# Mutating a nanobody against elongation factor 1-beta

The nanobody covered a mixed surface on elongation factor 1-beta from a Thermoplasmatales archaeon: a loop bearing a phenylalanine, a neighboring loop with polar and greasy side chains, and a stretch of β-strand beside an acidic helix residue.

Target sequence: MGKVAIKFKLMPSDVSLNLESIKEQADKIMPHYAKIVKKEISPVAFGLKALFLTVVMPDQSPDEIVEKLEKIEGIESVTVEEVGLI

Starting nanobody: QVQLQESGGGLVQAGGSLRLSCAASGRTSNIIVVGWFRQAPGKEREFVAAIMWKRGSTKYVDSVKGRFTISRDNSKNTVYLEMNSLKPEDTAVYYCGAKTPVILPSGLRVNETYWGQGTQVTVSS

Modelled complex:
Amino acid sequence: MGKVAIKFKLMPSDVSLNLESIKEQADKIMPHYAKIVKKEISPVAFGLKALFLTVVMPDQSPDEIVEKLEKIEGIESVTVEEVGLI
Amino acid sequence: QVQLQESGGGLVQAGGSLRLSCAASGRTSNIIVVGWFRQAPGKEREFVAAIMWKRGSTKYVDSVKGRFTISRDNSKNTVYLEMNSLKPEDTAVYYCGAKTPVILPSGLRVNETYWGQGTQVTVSS
Repeated sequence: MGKVAIKFKLMPSDVSLNLESIKEQADKIMPHYAKIVKKEISPVAFGLKALFLTVVMPDQSPDEIVEKLEKIEGIESVTVEEVGLI
Repeated sequence: QVQLQESGGGLVQAGGSLRLSCAASGRTSNIIVVGWFRQAPGKEREFVAAIMWKRGSTKYVDSVKGRFTISRDNSKNTVYLEMNSLKPEDTAVYYCGAKTPVILPSGLRVNETYWGQGTQVTVSS
């Protein structure tokens, strides 16, 4: 079983959310089998910004990670943007 | 799974006011954000204003700050755009858009954007 790189998109619940502070919280909740290798804050539609996390993990369901990220205070939605084999 | 219908457009003289409405129906509890966009002839659709569905915080493009107000009636699934001090440059078709999460048949979680049909706003000099 190889590893995969999965890009998660975290949408805030409030336009004023400090996405920089969310980067640290993401590290804390990440399961031990997964590693965040890139964090990027970028503009998205509707005048908002989103936090993008690239995570290297075993080739398995991302659902545990999505659930953990959704529980971060201030995060409204977590989606999967990309999946790549490595 | 969300339907949007705009209303309230029309012809108005410069300096005038209009109130647009965006009525949302369907699975509205999951909406993340509703926004107004506009498209003038020969131009790309541009962002105007957005309101976060649950928290109610708002965002505006600089050119409309102080003149336009986006709001939501909490008892209704309706978002408003109150447009004051209108200028000829505000002439466009105004679209309401809503972003909502969807789970694809593959199980992947994505966000989709649903659009209304648009309402014409014309500001004469």

Residues are numbered sequentially along each chain, not by an antibody scheme. All structures and outcomes here were computed, and none was checked by experiment.

In the starting model, the nanobody's Val33, Phe37, Phe47, Ala50, Lys99 and Thr113 gathered around target Phe46. CDR2 lay against target Ser13 to Val15, and CDR3 reached the strand around target Val80. Each mutant was compared with its parent, the best design up to that point. Mutated positions always belong to the nanobody.

## 1. Arg109Asn

Arg109 in CDR3 rested against target Val66, formed a salt bridge with target Glu70 and shared a backbone hydrogen bond with target Val80. Replacing it with asparagine was predicted to diminish binding sharply. Only the backbone bond survived, suggesting that the long, positive side chain was needed to reach the acidic helix.

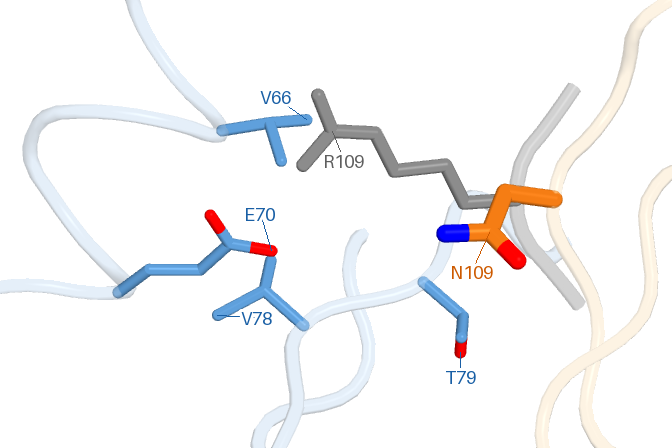
Arg109Asn near target Val66 and Glu70, with the old side chain in gray, the new one in orange and target residues in blue. Throughout, dashed lines are the polar contacts of just the one model drawn; a bond that most other predictions lack is treated as absent in the text.

## 2. Val34Tyr

Val34 in CDR1 only grazed target Phe46. Tyrosine here was computed to be strongly unfavorable. The ring made no better contact, and although nanobody Ser57 settled against target Asp14, it slipped off Val15. The nanobody also lost its Lys54 salt bridge to target Glu76 and its Asn111 hydrogen bond to target Ser77. The added bulk probably displaced the surrounding loops.

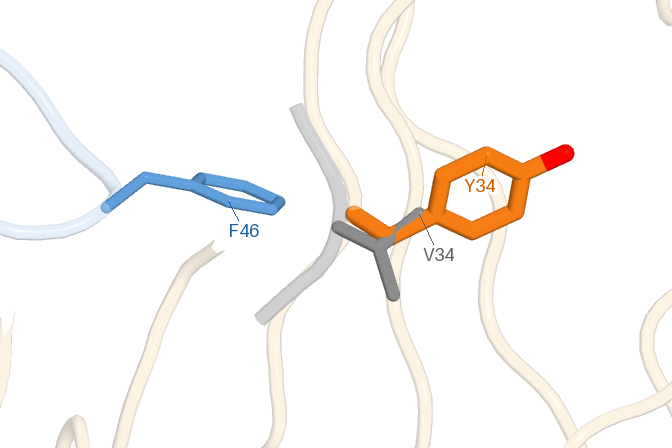
Val34Tyr beside target Phe46.

## 3. Lys99Leu

Lys99 in CDR3 lay against target Phe46. Leucine was predicted to boost binding, and this mutant became the parent. The contact with Phe46 remained, so the gain may have come from placing a nonpolar side chain beside the ring and avoiding the cost of partly burying a charge.

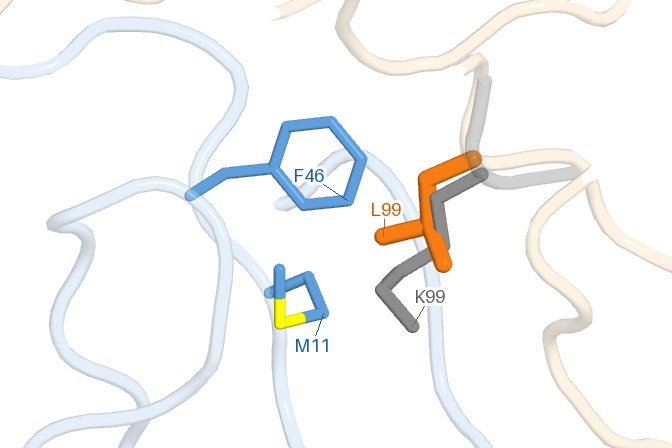
Lys99Leu with target Met11 and Phe46.

## 4. Val110Ile

Val110 in CDR3 made only glancing contact with target Thr79. The change to isoleucine was computed to be about neutral, and the parent was retained. Isoleucine brushed target Val80 as well, apparently too lightly to matter.

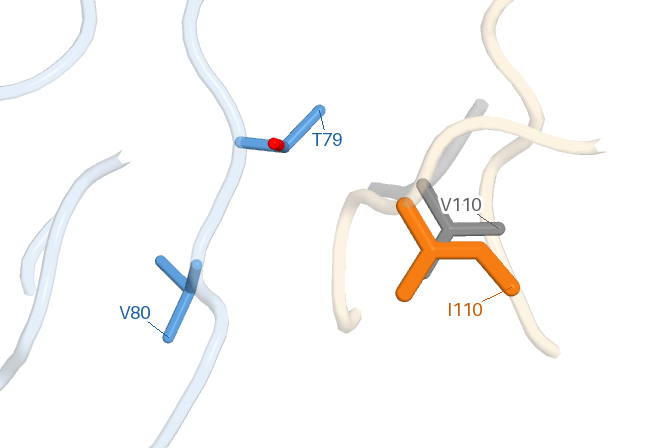
Val110Ile near target Thr79 and Val80.

## 5. Ala50Phe

Ala50 in CDR2 set its methyl group against target Phe46. With phenylalanine there, predicted binding was greatly diminished. The new ring reached target Val15, Phe46 and Leu48, and nanobody Leu99 met target Ala45. However, nanobody Phe47 lost target Phe46 and Gly47, while nanobody Val33 lost target Leu48. The ring seemed to gain its contacts by crowding out its neighbors.

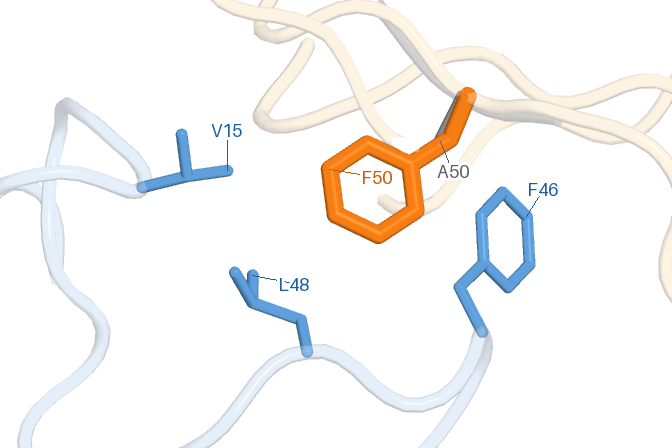
Ala50Phe among target Val15, Phe46 and Leu48.

## 6. Thr100Ala

Thr100 in CDR3 had no persistent contact with the target. Trimming it to alanine left predicted binding essentially unchanged, so the mutation was not kept. Alanine made no steady contact either, consistent with a position outside the interface.

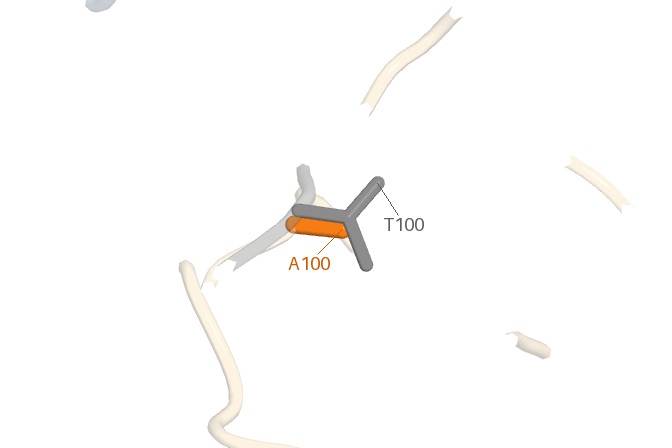
Thr100Ala, with no target residue close enough to be drawn.

## 7. Ser57Met

Ser57 in CDR2 hydrogen-bonded to target Asp14 and to the backbone of target Val15, against which it also nestled. Methionine was computed to be highly unfavorable. It leaned on Asp14 but gave up both hydrogen bonds and the Val15 contact, which a new bond from nanobody Arg55 to target Ser13 did not offset. A small hydroxyl side chain probably suited this close approach to the target backbone.

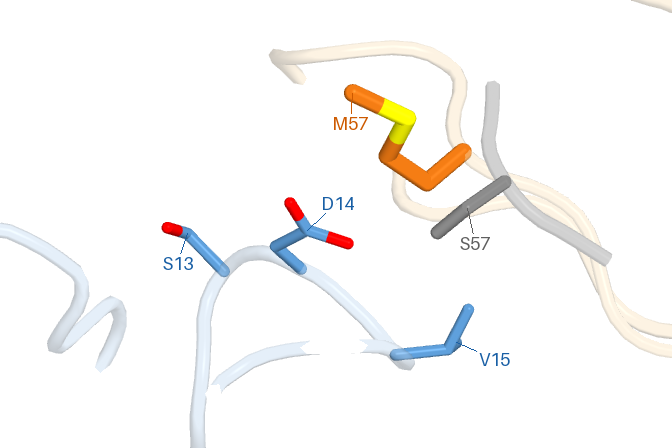
Ser57Met beside target Ser13, Asp14 and Val15.

## 8. Ala50Leu

Ala50, in contact with target Phe46, was next changed to leucine. This mutation was predicted to diminish binding markedly. Leucine touched target Phe46 and Leu48, but nanobody Phe47 and Lys59 no longer sat snugly against target Gly47, though Lys59 gained a hydrogen bond to its backbone. As with phenylalanine, the likely problem was too much volume in a tight space.

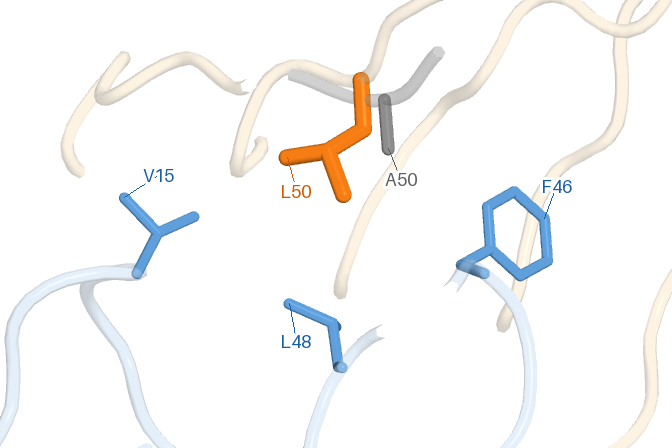
Ala50Leu among target Val15, Phe46 and Leu48.

## 9. Asn111Asp

In the parent, Asn111 in CDR3 only skimmed target Met11, Ser77 and Thr79. Aspartate was computed to be favorable, and the mutant, which still carried Leu99, became the new parent. Asp111 formed a salt bridge with target Lys9 and rested against Thr79. Elsewhere, nanobody Ile32 gained contact with target Met11, and nanobody Ser57 lost its hydrogen bond to target Asp14. Adding a complementary charge with almost no change in size was the likely benefit.

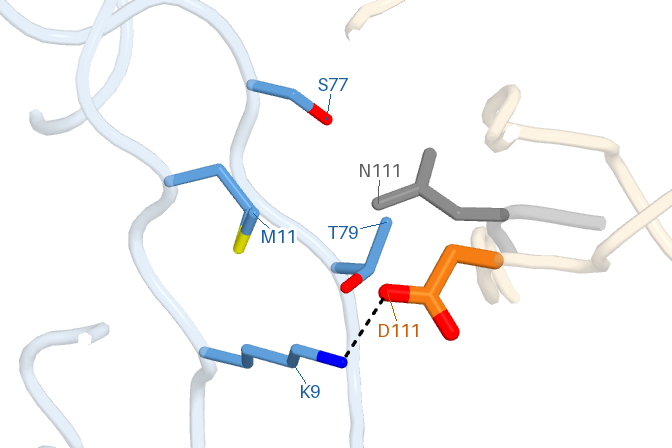
Asn111Asp with target Lys9, Met11, Ser77 and Thr79.

## 10. Met52Phe

Met52 in CDR2 fitted against target Ser13, Val15 and Leu48. A large drop in binding was predicted for phenylalanine. The ring added target Pro12 and Asp14 to those contacts, and nanobody Lys59 reached Val15. Yet the nanobody's Ile32, Lys54 and Ser57 lost close contact with target Met11, Glu76 and Val15, respectively. A rigid ring may have been unable to follow the surface as flexible methionine did.

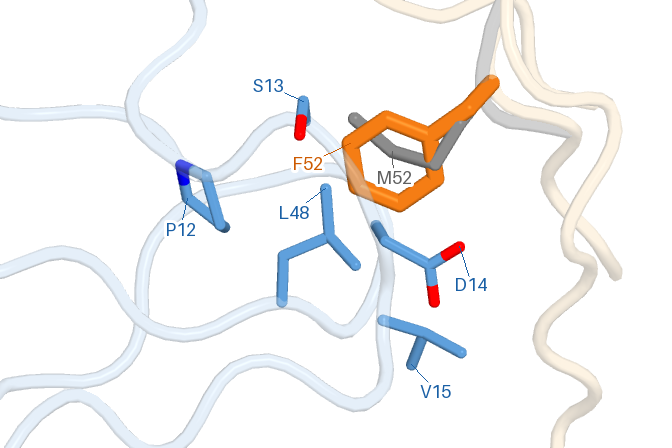
Met52Phe against target Pro12 to Val15 and Leu48.

## 11. Val33Phe

Val33 in CDR1 touched target Phe46 and Leu48. Phenylalanine was computed to be very unfavorable. The mutant could not be placed reliably on the target, so its contacts could not be interpreted. Overfilling the space beside Phe46 was a plausible cause.

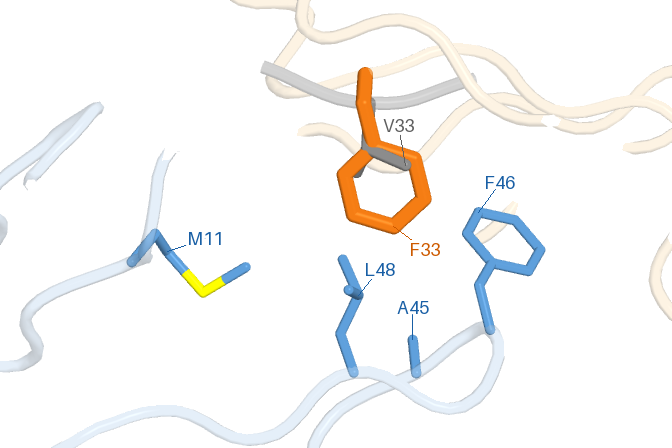
Val33Phe near target Met11, Ala45, Phe46 and Leu48.

## 12. Ser57Arg

Ser57 still lay against target Val15 and hydrogen-bonded to its backbone. Arginine in its place was predicted to diminish binding substantially. It formed a salt bridge with target Asp14 but lost both interactions with Val15. Together with the methionine result, this suggested that the close fit to Val15 mattered more than contact with Asp14.

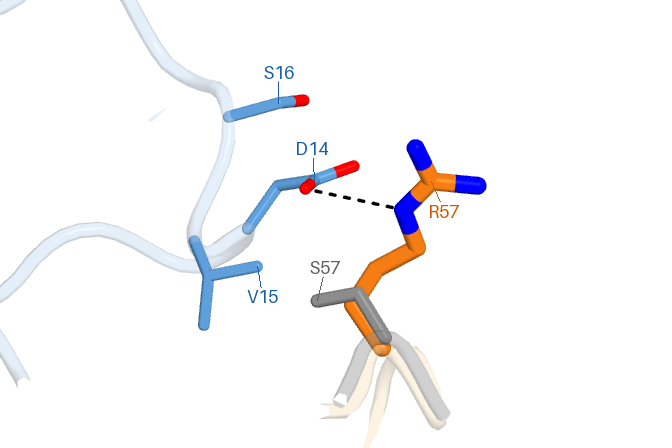
Ser57Arg beside target Asp14, Val15 and Ser16.

## 13. Gly35Tyr

Gly35 in CDR1 was in marginal contact with target Phe46. Introducing tyrosine was computed to be severely unfavorable, and the binding arrangement became uncertain. The absence of a side chain may have been what left room for the target's ring.

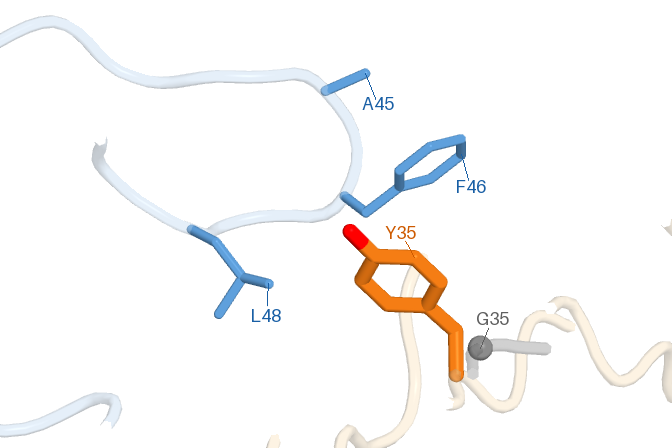
Gly35Tyr near target Ala45, Phe46 and Leu48.

## 14. Ile31Val

Ile31 in CDR1 lightly brushed target Glu76. Shortening it to valine made little difference to predicted binding, and the parent stood. Valine kept the same faint contact, so the removed carbon probably contributed little.

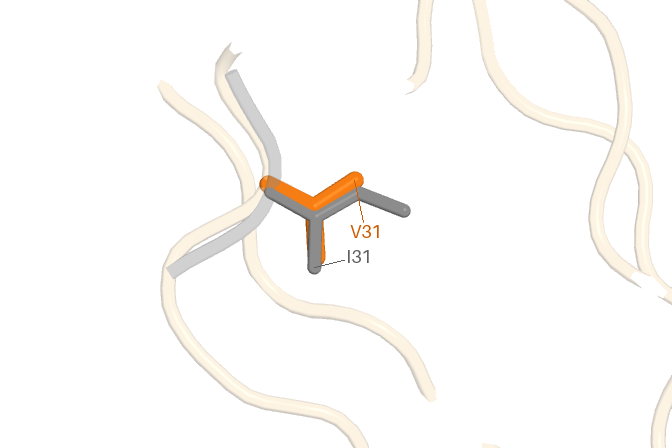
Ile31Val, with no target residue near enough to be shown.

## 15. Thr58Leu

Thr58 in CDR2 had only a tenuous contact with target Val15. Leucine was computed to be roughly neutral and was not carried forward. It engaged Val15 no more closely, so its greater hydrophobicity apparently went unused.

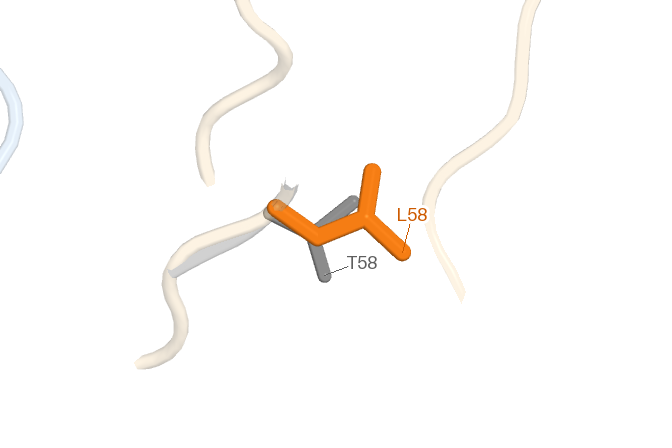
Thr58Leu, with no target residue within drawing range.

## 16. Leu99Pro

Leu99 sat against target Phe46. Proline was predicted to diminish binding steeply. It still touched Phe46, and nanobody Met52 gained contact with target Asp14, so the contacts did not explain the loss. Lysine and leucine both have a backbone NH that proline lacks, and proline's ring may also have distorted the base of CDR3.

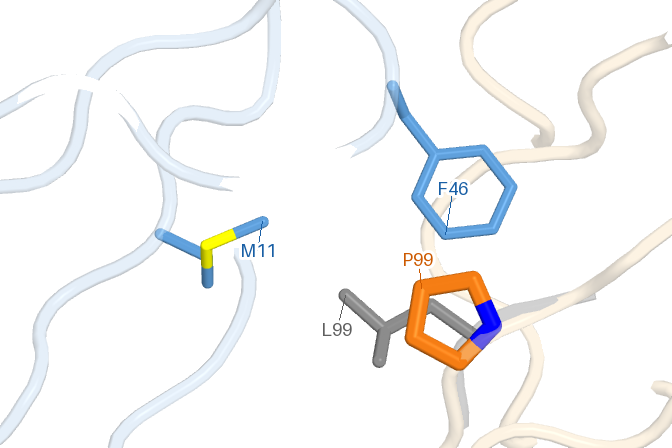
Leu99Pro with target Met11 and Phe46.

## The final design

The best design was mutant 9, carrying Lys99Leu and Asn111Asp. It was predicted to bind far better than the starting nanobody, and its interface was modelled with confidence.

Final sequence: QVQLQESGGGLVQAGGSLRLSCAASGRTSNIIVVGWFRQAPGKEREFVAAIMWKRGSTKYVDSVKGRFTISRDNSKNTVYLEMNSLKPEDTAVYYCGALTPVILPSGLRVDETYWGQGTQVTVSS

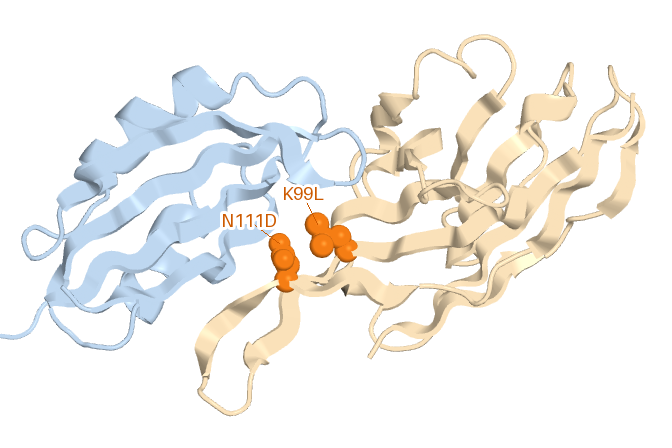
The final complex, with the target in pale blue, the nanobody in pale orange and the mutated side chains Leu99 and Asp111 as orange spheres.

## What this target wants from a binder

The predictions favored a snug, largely nonpolar pocket for target Phe46, built from nanobody Val33, Phe37, Phe47, Ala50, Leu99 and Thr113. Leucine suited position 99 better than lysine or proline, while positions 33, 34, 35 and 50 did better with their original compact residues. Against the target's Ser13 to Val15 loop, the models preferred flexible methionine at nanobody position 52 and small, hydrogen-bonding serine at 57.

Around that core, the predictions favored matched charges: nanobody Arg109 for target Glu70 and Asp111 for target Lys9. Nanobody Lys54 also paired with target Glu76, though it was never mutated. The changes tried at peripheral positions 31, 58, 100 and 110 made little difference.

The models argued against adding bulk near target Phe46, shortening Arg109, placing proline at 99, or trading Ser57's backbone hydrogen bond for a longer side chain. New contacts did not improve predicted binding when they came at the cost of the surrounding fit.